# Reading a minibinder's interface with an OmpA-like domain

The starting design is an 84-residue minibinder that lays its third strand along a strand of the target, a bacterial OmpA-like domain-containing protein.

Target: MMLAAQAVHFDYDSAEVRPTDTVRMELVARYLNAQPTFYLLVEGHCDERGTEQYNLTLGQRRAQSVRDALMKFGISPERVQTISYGEKVPVIASSDEVSYEENRRGEFVVYRPTEATSPAPTPVIVP

Starting design: NEEEAEVLAELLEEMLADDDDSSDQTLISIEVYPGSFGRSNYDEPRVLVTFEDKNGFPNTYALSERDYRDLKERARRELERLRQ

Predicted starting complex, target first:
Amino acid sequence: MMLAAQAVHFDYDSAEVRPTDTVRMELVARYLNAQPTFYLLVEGHCDERGTEQYNLTLGQRRAQSVRDALMKFGISPERVQTISYGEKVPVIASSDEVSYEENRRGEFVVYRPTEATSPAPTPVIVP
Amino acid sequence: NEEEAEVLAELLEEMLADDDDSSDQTLISIEVYPGSFGRSNYDEPRVLVTFEDKNGFPNTYALSERDYRDLKERARRELERLRQ
């Protein structure tokens, strides 16, 4: 299940969670606290500027910053998985500032591990 | 084989090292992710490379199949070079 309305965004070349996105992260944390068997996948993304390697690393830093912020709302880090797609999965594949802003993002995917799995051996996306 | 896997892990660590750390990450897994779960822009397969960082947290990077193949080829060449 995807929480697309709760996506957070980042400034250029930054992995810092914006203060204006703190409310969205609190809402995500409240949802997870109400559903203690659910796990969260945070997907980090970048706009196309920079190398692919750099953007893979930046995307991961963005996802980790979101995980760190969620921990401040009482979410166990074991319930939050992070993945970076770098620049390879844009929302909008254009080279203007509106597109760049939309692509510099952290997305949230809520899932349940399968009944036979440990909490987080690998990221799992459940349809 | 084990030697190729070790060289590949080193290449992945070098490629994904953050500028602000001398990465203590340890490769945990490499898995093919089939892509789409109702999200059309995710419909291409990805190779998910997961590391455990110094705090014990798993961190995953989604590589294209092409980038992963290029890294594997580099690992094979590097191993051949060292054996000569």
């Amino acid at each position: 299940m995807m929480l697309a309305a709760q996506a957070v965004h980042f400034d250029y070349d930054s992995a810092e969670v914006r203060p204006t996105d703190t409310v969205r992260m609190e809402l995500v944390a409240r949802y997870l606290n109400a559903q203690p068997t659910f796990y969260l996948l945070v997907e980090g993304h970048c706009d196309e500027r920079g190398t692919e390697q750099y953007n893979l690393t930046l995307g991961q830093r963005r996802a980790q910053s979101v995980r760190d912020a969620l921990m401040k709302f009482g979410i166990s880090p074991e319930r939050v998985q992070t993945i970076s797609y770098g620049e390879k999965v844009p929302v909008i594949a254009s080279s203007d500032e509106v597109s760049y802003e939309e692509n510099r993002r952290g997305e949230f995917v809520v899932y349940r591990p399968t009944e036979a799995t440990s909490p987080a051996p690998t990221p799992v996306i459940v349809p | 084989n084990e030697e190729e896997a070790e060289v590949l892990a080193e290449l992945l660590e070098e490629m994904l090292a953050d500028d602000d750390d001398s990465s203590d990450q340890t490769l945990i897994s490499i898995e093919v992710y089939p892509g789409s779960f109702g999200r059309s822009n995710y419909d291409e397969p990805r190779v998910l490379v997961t590391f455990e960082d110094k705090n014990g947290f798993p961190n995953t990077y989604a590589l294209s199949e092409r980038d992963y193949r290029d890294l594997k080829e580099r690992a094979r060449r590097e191993l051949e070079r060292l054996r000569q």

Binder T60 and A62 pair backbone to backbone with target T82 and S84. Binder M15, L16, Y61 and L63 cover the target helix carrying Q53, L56 and Q60, while a binder loop reaches target E43 and E107.

Every structure and verdict here comes from a computer prediction, not from an experiment. Mutations are always in the binder, and each mutant is built on and compared with the incumbent, the best design so far.

## The loop and the second strand

Problem: Binder Y42 hydrogen-bonds to target E43, H45 and E107 and rests against Y85 and V89. Binder N41 grazes target V89 and P90, and binder P58 grazes target R67, Q81 and T82. Is N41G+Y42P+P58R predicted to enhance binding?

Solution: No, predicted binding is essentially unaltered, and the incumbent stays. The pose shifts, G41 and P42 make no lasting contact, and R58 only brushes the target. The tyrosine's network appears dispensable here.

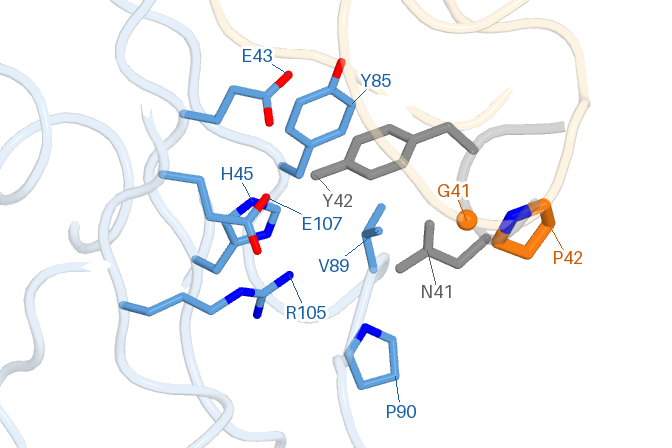
Y42P and N41G near target E43, H45, Y85 and E107, with old side chains gray, new ones orange and target residues blue. Dashes in these pictures mark polar contacts in a single prediction; some don't hold up in repeat predictions, and the text doesn't count them.

Problem: Binder F37 lies against target I125, binder Y61 against target L56 and Q60, and Y42 holds its network. How does F37M+Y42I+Y61K affect modelled recognition?

Solution: It suffers badly, and no reliable pose emerges. Since Y42 has already proved replaceable, a plausible suspect is Y61K, which puts a charge where a ring covered a leucine.

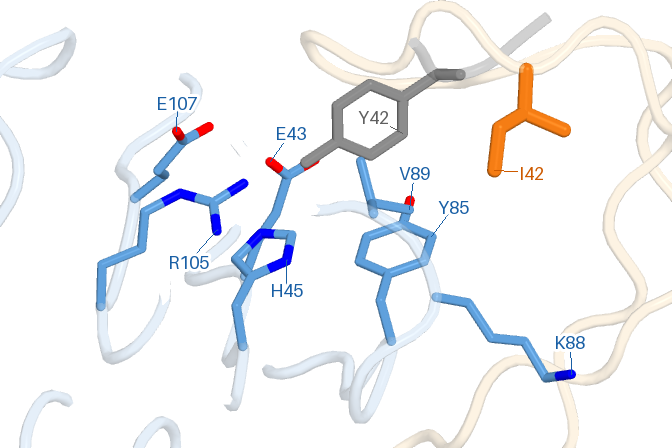
Y42I near target E43, H45, Y85 and E107.

Problem: Binder L16 sits on target L56, binder R46 skims target Y85, K88 and V89, and binder K72 has no lasting contact. Good or bad for predicted binding: L16F+R46F+K72Q?

Solution: Good, and this becomes the incumbent. In a shifted pose, F16 still covers L56, F46 settles onto Y85, K88 and V89, and Q72 remains free. Binder D67 gains a salt bridge to target K88. A ring probably suits that partly greasy patch better than arginine beside a lysine, though no mutation is tested alone.

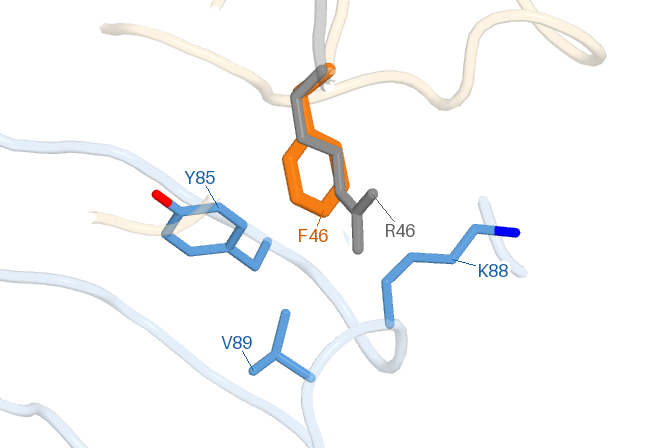
R46F beside target Y85, K88 and V89.

## The third strand and its surroundings

Problem: Binder A62 pairs with target S84 and touches Y85. Binder F37 now rests on target L41, and binder I28 grazes target P123 and V124. Does I28N+F37Y+A62V enhance predicted binding?

Solution: No, it reduces it. V62 keeps the pairing and touches more, including target I83, while Y37 moves to target A120 and N28 loses contact. The pose shifts, and binder F46 and D67 both release target K88. Valine's bulk may displace them, but the companion mutations could also be responsible.

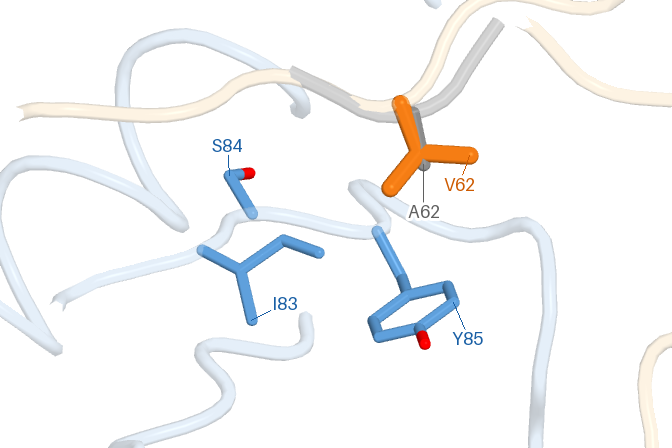
A62V beside target I83, S84 and Y85.

Problem: Binder I28 and F37 sit as before, and Y61 still covers target L56 and Q60. What does I28M+F37H+Y61K do to modelled recognition?

Solution: It deteriorates sharply, with no trustworthy pose. Y61K has now failed with different companions, strengthening the inference that this helix face wants an uncharged ring.

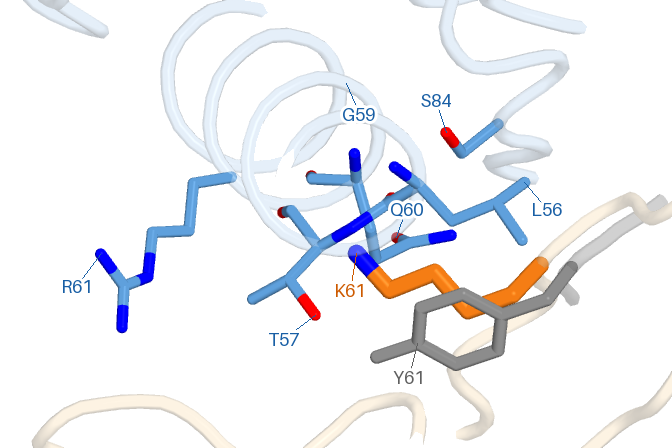
Y61K, overlaid on the earlier pose, near target L56, T57 and Q60.

Problem: Binder F57 lies on target R67 and P77. Binder E31 grazes target T122, and binder S64 grazes target K88. Is E31L+F57K+S64R good or bad for predicted binding?

Solution: Very bad, and the complex cannot be placed with confidence. Repulsion is a reasonable guess, since new positive charges would land near both R67 and K88 of the target.

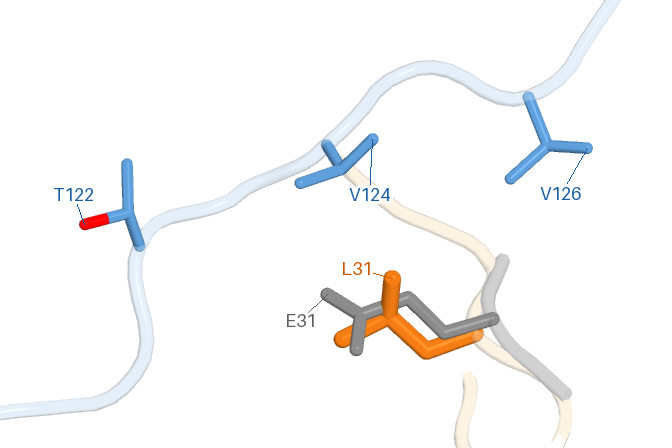
E31L, overlaid on the earlier pose, near target T122, V124 and V126.

Problem: Binder R39 forms salt bridges with target E43 and E107 but lies near R105. Binder D67 bridges to target K88 but lies near E52, and binder E31 brushes target T122. Should we expect E31L+R39E+D67P to enhance binding?

Solution: No, predicted binding holds about level. E39 loses its contacts, L31 grazes target V124, and P67 grazes target E52, which now hydrogen-bonds to binder S64. Relieving the clash of negative charges may offset the lost bridges. E31L also looks an unlikely cause of the previous collapse.

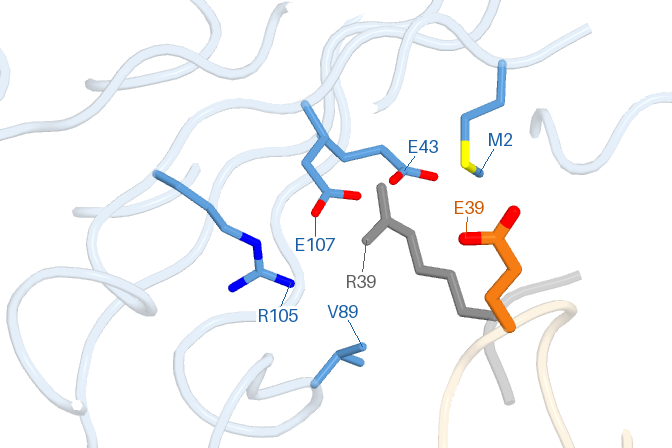
R39E near target E43, R105 and E107.

Problem: Binder D18 just reaches target R61, binder F46 covers target Y85, K88 and V89, and binder F57 lies on target R67 and P77. How does modelled recognition respond to D18Q+F46V+F57E?

Solution: It suffers. E57 forms a salt bridge with R67, but Q18 loses contact and V46 merely brushes Y85. The pose shifts, and binder T60 loses backbone hydrogen bonds to target Q60 and T82. That frayed pairing may outweigh the new bridge.

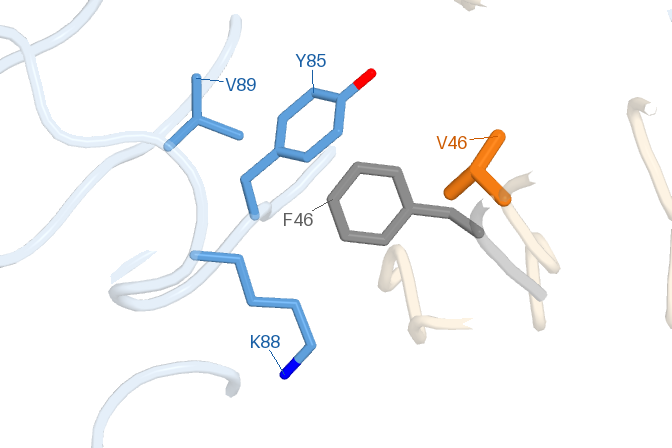
F46V beside target Y85, K88 and V89.

Problem: Binder E31 skims target T122, while binder F57 and P58 sit by target R67, the proline only loosely. Good or bad for predicted binding: E31M+F57K+P58S?

Solution: Very bad, with no credible pose. F57K is shared with an earlier collapse, consistent with lysine being repelled by the target's arginine.

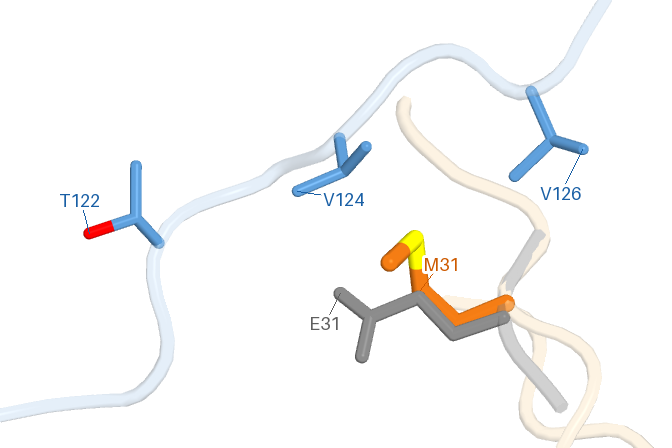
E31M, overlaid on the earlier pose, near target T122, V124 and V126.

## The sheet and the target's tail

Problem: Binder S29 rests on target P123, binder E31 grazes target T122, and binder F46 covers the target's Y85 patch. Does S29G+E31M+F46I improve predicted binding?

Solution: No, it is roughly unchanged. M31 nestles against target T122 and V124, G29 only skims the tail, and I46 holds Y85 alone. Binder D67 loses its bridge to target K88. Gains and losses may cancel, and position 46 apparently need not be aromatic.

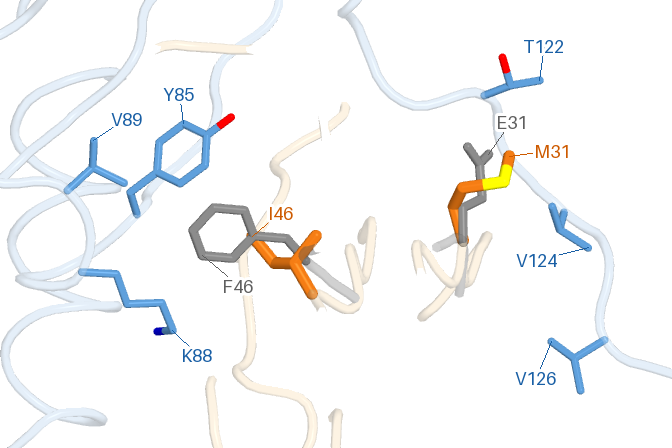
F46I and E31M with target Y85, K88, V89, T122 and V124.

Problem: Binder T60 pairs with target T82 and S84 and touches I83. Binder D67 sits between target E52 and K88, and binder G38 has no lasting contact. What is the modelled effect of G38P+T60I+D67L on recognition?

Solution: It improves, giving a new incumbent. I60 keeps the backbone bonds and contacts target I83 and A120, while P38 brushes target I125. L67 lies against target E52, which hydrogen-bonds to binder S64. Those bonds also appeared with D67P, so removing the aspartate probably frees E52, though the gain belongs to all three mutations together.

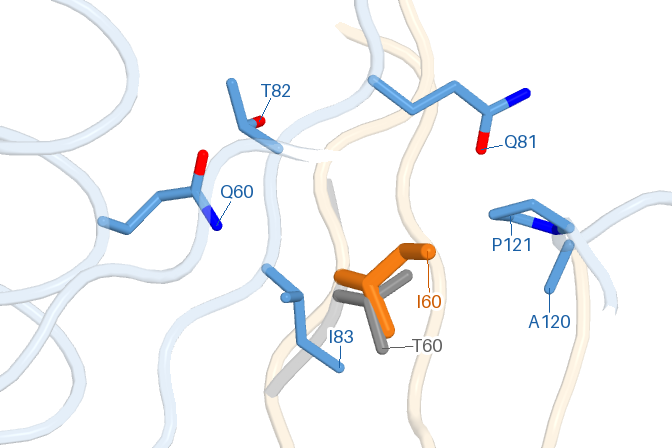
T60I among target Q60, T82, I83 and A120.

Problem: Binder L63 rests on target L56, binder S40 grazes target V89, and binder E31 now has no stable partner. Good or bad for predicted binding: E31Q+S40D+L63M?

Solution: Neither, so the incumbent stays. Q31 and D40 make no lasting contact, and M63 only brushes target E52 and L56. These positions seem to tolerate modest changes.

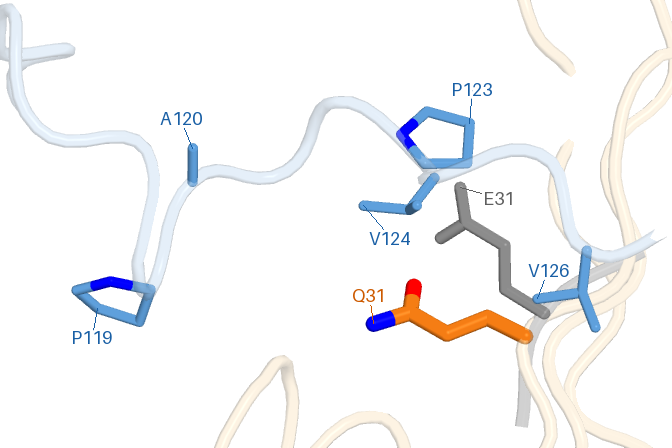
E31Q near target P123, V124 and V126.

Problem: Binder F57 lies on target R67 and P77, binder P58 touches target Q81, and binder D43 has no stable partner. Is D43H+F57D+P58R predicted to enhance binding?

Solution: Yes, and it becomes the incumbent. D57 forms a salt bridge with R67, R58 makes a backbone hydrogen bond to Q81, and H43 stays free. As the pose shifts, binder F37 and P38 take over the target's Y85 patch from binder F46. Charge pairing probably helps, but the earlier F57E mutant shows that a bridge here guarantees nothing.

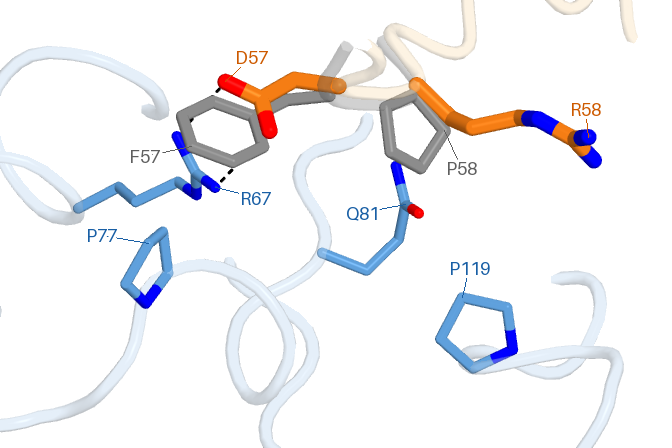
P58R and F57D near target R67, P77 and Q81.

## The helix face and the loop

Problem: Binder M15 rests against target Q53 and makes a backbone hydrogen bond to it. Binder G35 and Y68 have no lasting target contact. How does M15E+G35P+Y68A change modelled recognition?

Solution: It suffers greatly. E15 still touches and hydrogen-bonds to Q53, and P35 and A68 remain free, but the pose shifts and binder F37 and P38 lose contacts on the target's Y85 patch. Proline may distort the loop, or losing Y68 may loosen the binder's fold.

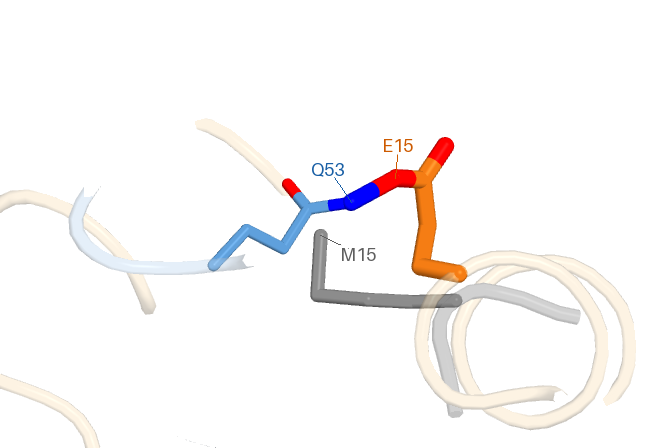
M15E beside target Q53.

Problem: Binder F16 covers target L56, binder R39 touches target M2 and bridges to E43 and E107, and binder S64 hydrogen-bonds to target E52. Is F16M+R39H+S64K good or bad for predicted binding?

Solution: Very bad. M16 keeps L56, H39 keeps M2 but has only a hydrogen bond to E43, and K64 lies against target E52 and K88. The pose shifts, and binder F37 and P38 again lose contacts. Like S64R, S64K brings a long positive side chain toward K88, making it a suspect.

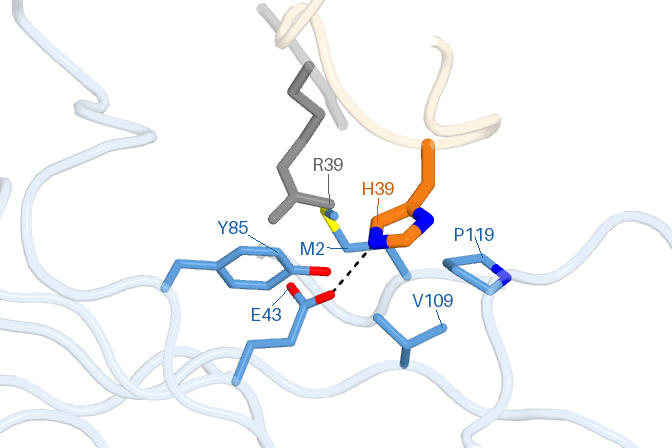
R39H near target M2, E43 and Y85, with the old binder overlaid on the new pose.

Problem: Binder F37 covers target Y85, K88 and V89, and binder D57 bridges to target R67. Binder I60 pairs with the target strand and touches its Q81 and I83. Does F37Y+D57E+I60K enhance predicted binding?

Solution: No, it is about the same. Although the pose shifts, Y37 keeps the patch, E57 keeps the bridge, and K60 keeps the pairing and I83. The backbone at position 60 seems to matter more than its side chain.

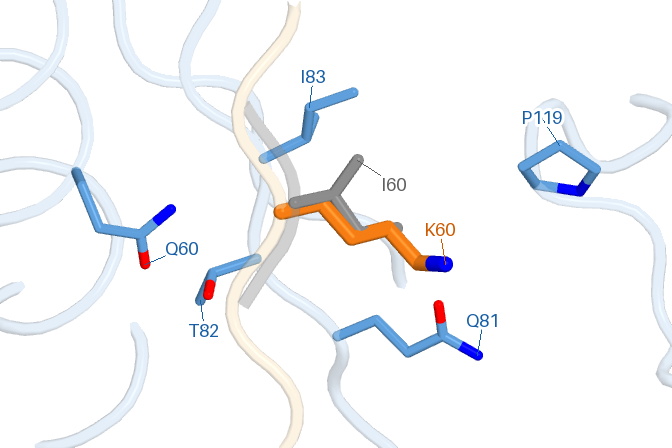
I60K among target Q60, Q81, T82 and I83.

Problem: Binder M15 sits on target Q53, while binder Y42 and E65 have no stable partners. What does M15E+Y42H+E65R do to modelled recognition?

Solution: It looks essentially the same, and the incumbent stays. E15 keeps the backbone bond to Q53, which binder F16 now touches. H42 hydrogen-bonds to the backbone of target K88, and R65 stays free. This points toward G35P or Y68A as the cause of the earlier M15E mutant's fall.

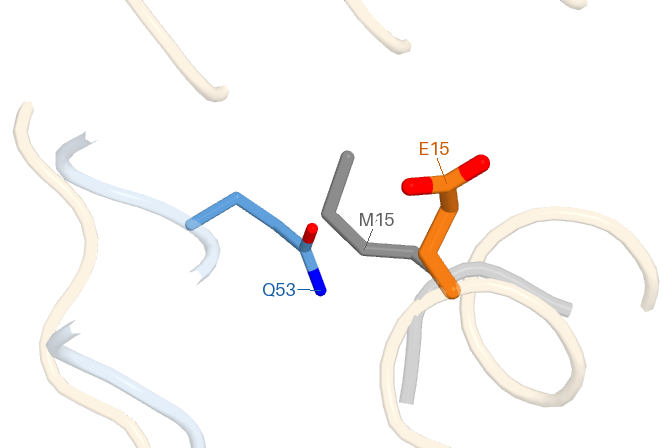
M15E next to target Q53.

## The whole interface

The best design carries L16F+G38P+D43H+R46F+F57D+P58R+T60I+D67L+K72Q. It is predicted to bind far better than the start, with a confidently modelled interface.

Final design: NEEEAEVLAELLEEMFADDDDSSDQTLISIEVYPGSFPRSNYHEPFVLVTFEDKNGDRNIYALSERLYRDLQERARRELERLRQ

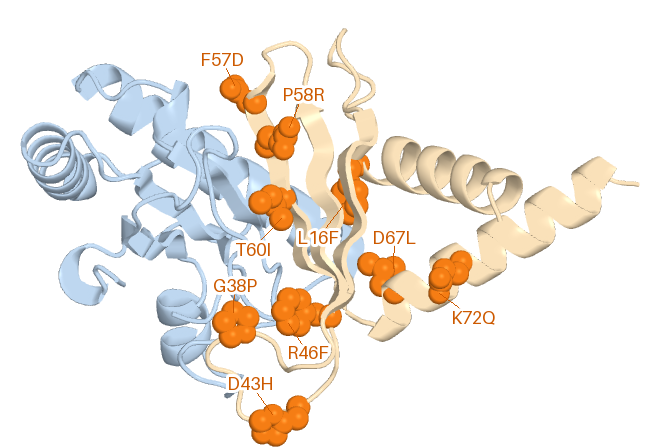
The final complex, with the target pale blue, the binder pale orange and side chains that differ from the start as orange spheres.

The predictions favor an intact strand pairing between binder positions 60 and 62 and target T82 and S84, flanked by binder N59 hydrogen-bonding to target Q64 and T82. Isoleucine or lysine fits at 60, and small alanine is the safer choice at 62. Over target L56, they favor hydrophobic cover from binder F16, Y61 and L63. The target's Y85, K88 and V89 suit a ring, finally supplied by binder position 37.

Around that core, the predictions favor an acidic residue at binder 57 facing target R67, and serine at 64 with an uncharged residue at 67 beside target E52. Binder R39 complements target E43 and E107, though it is not always essential. The changes to avoid, all inferred from combined mutants, are lysine at 57 or 61, a long positive side chain at 64, and G35P together with Y68A.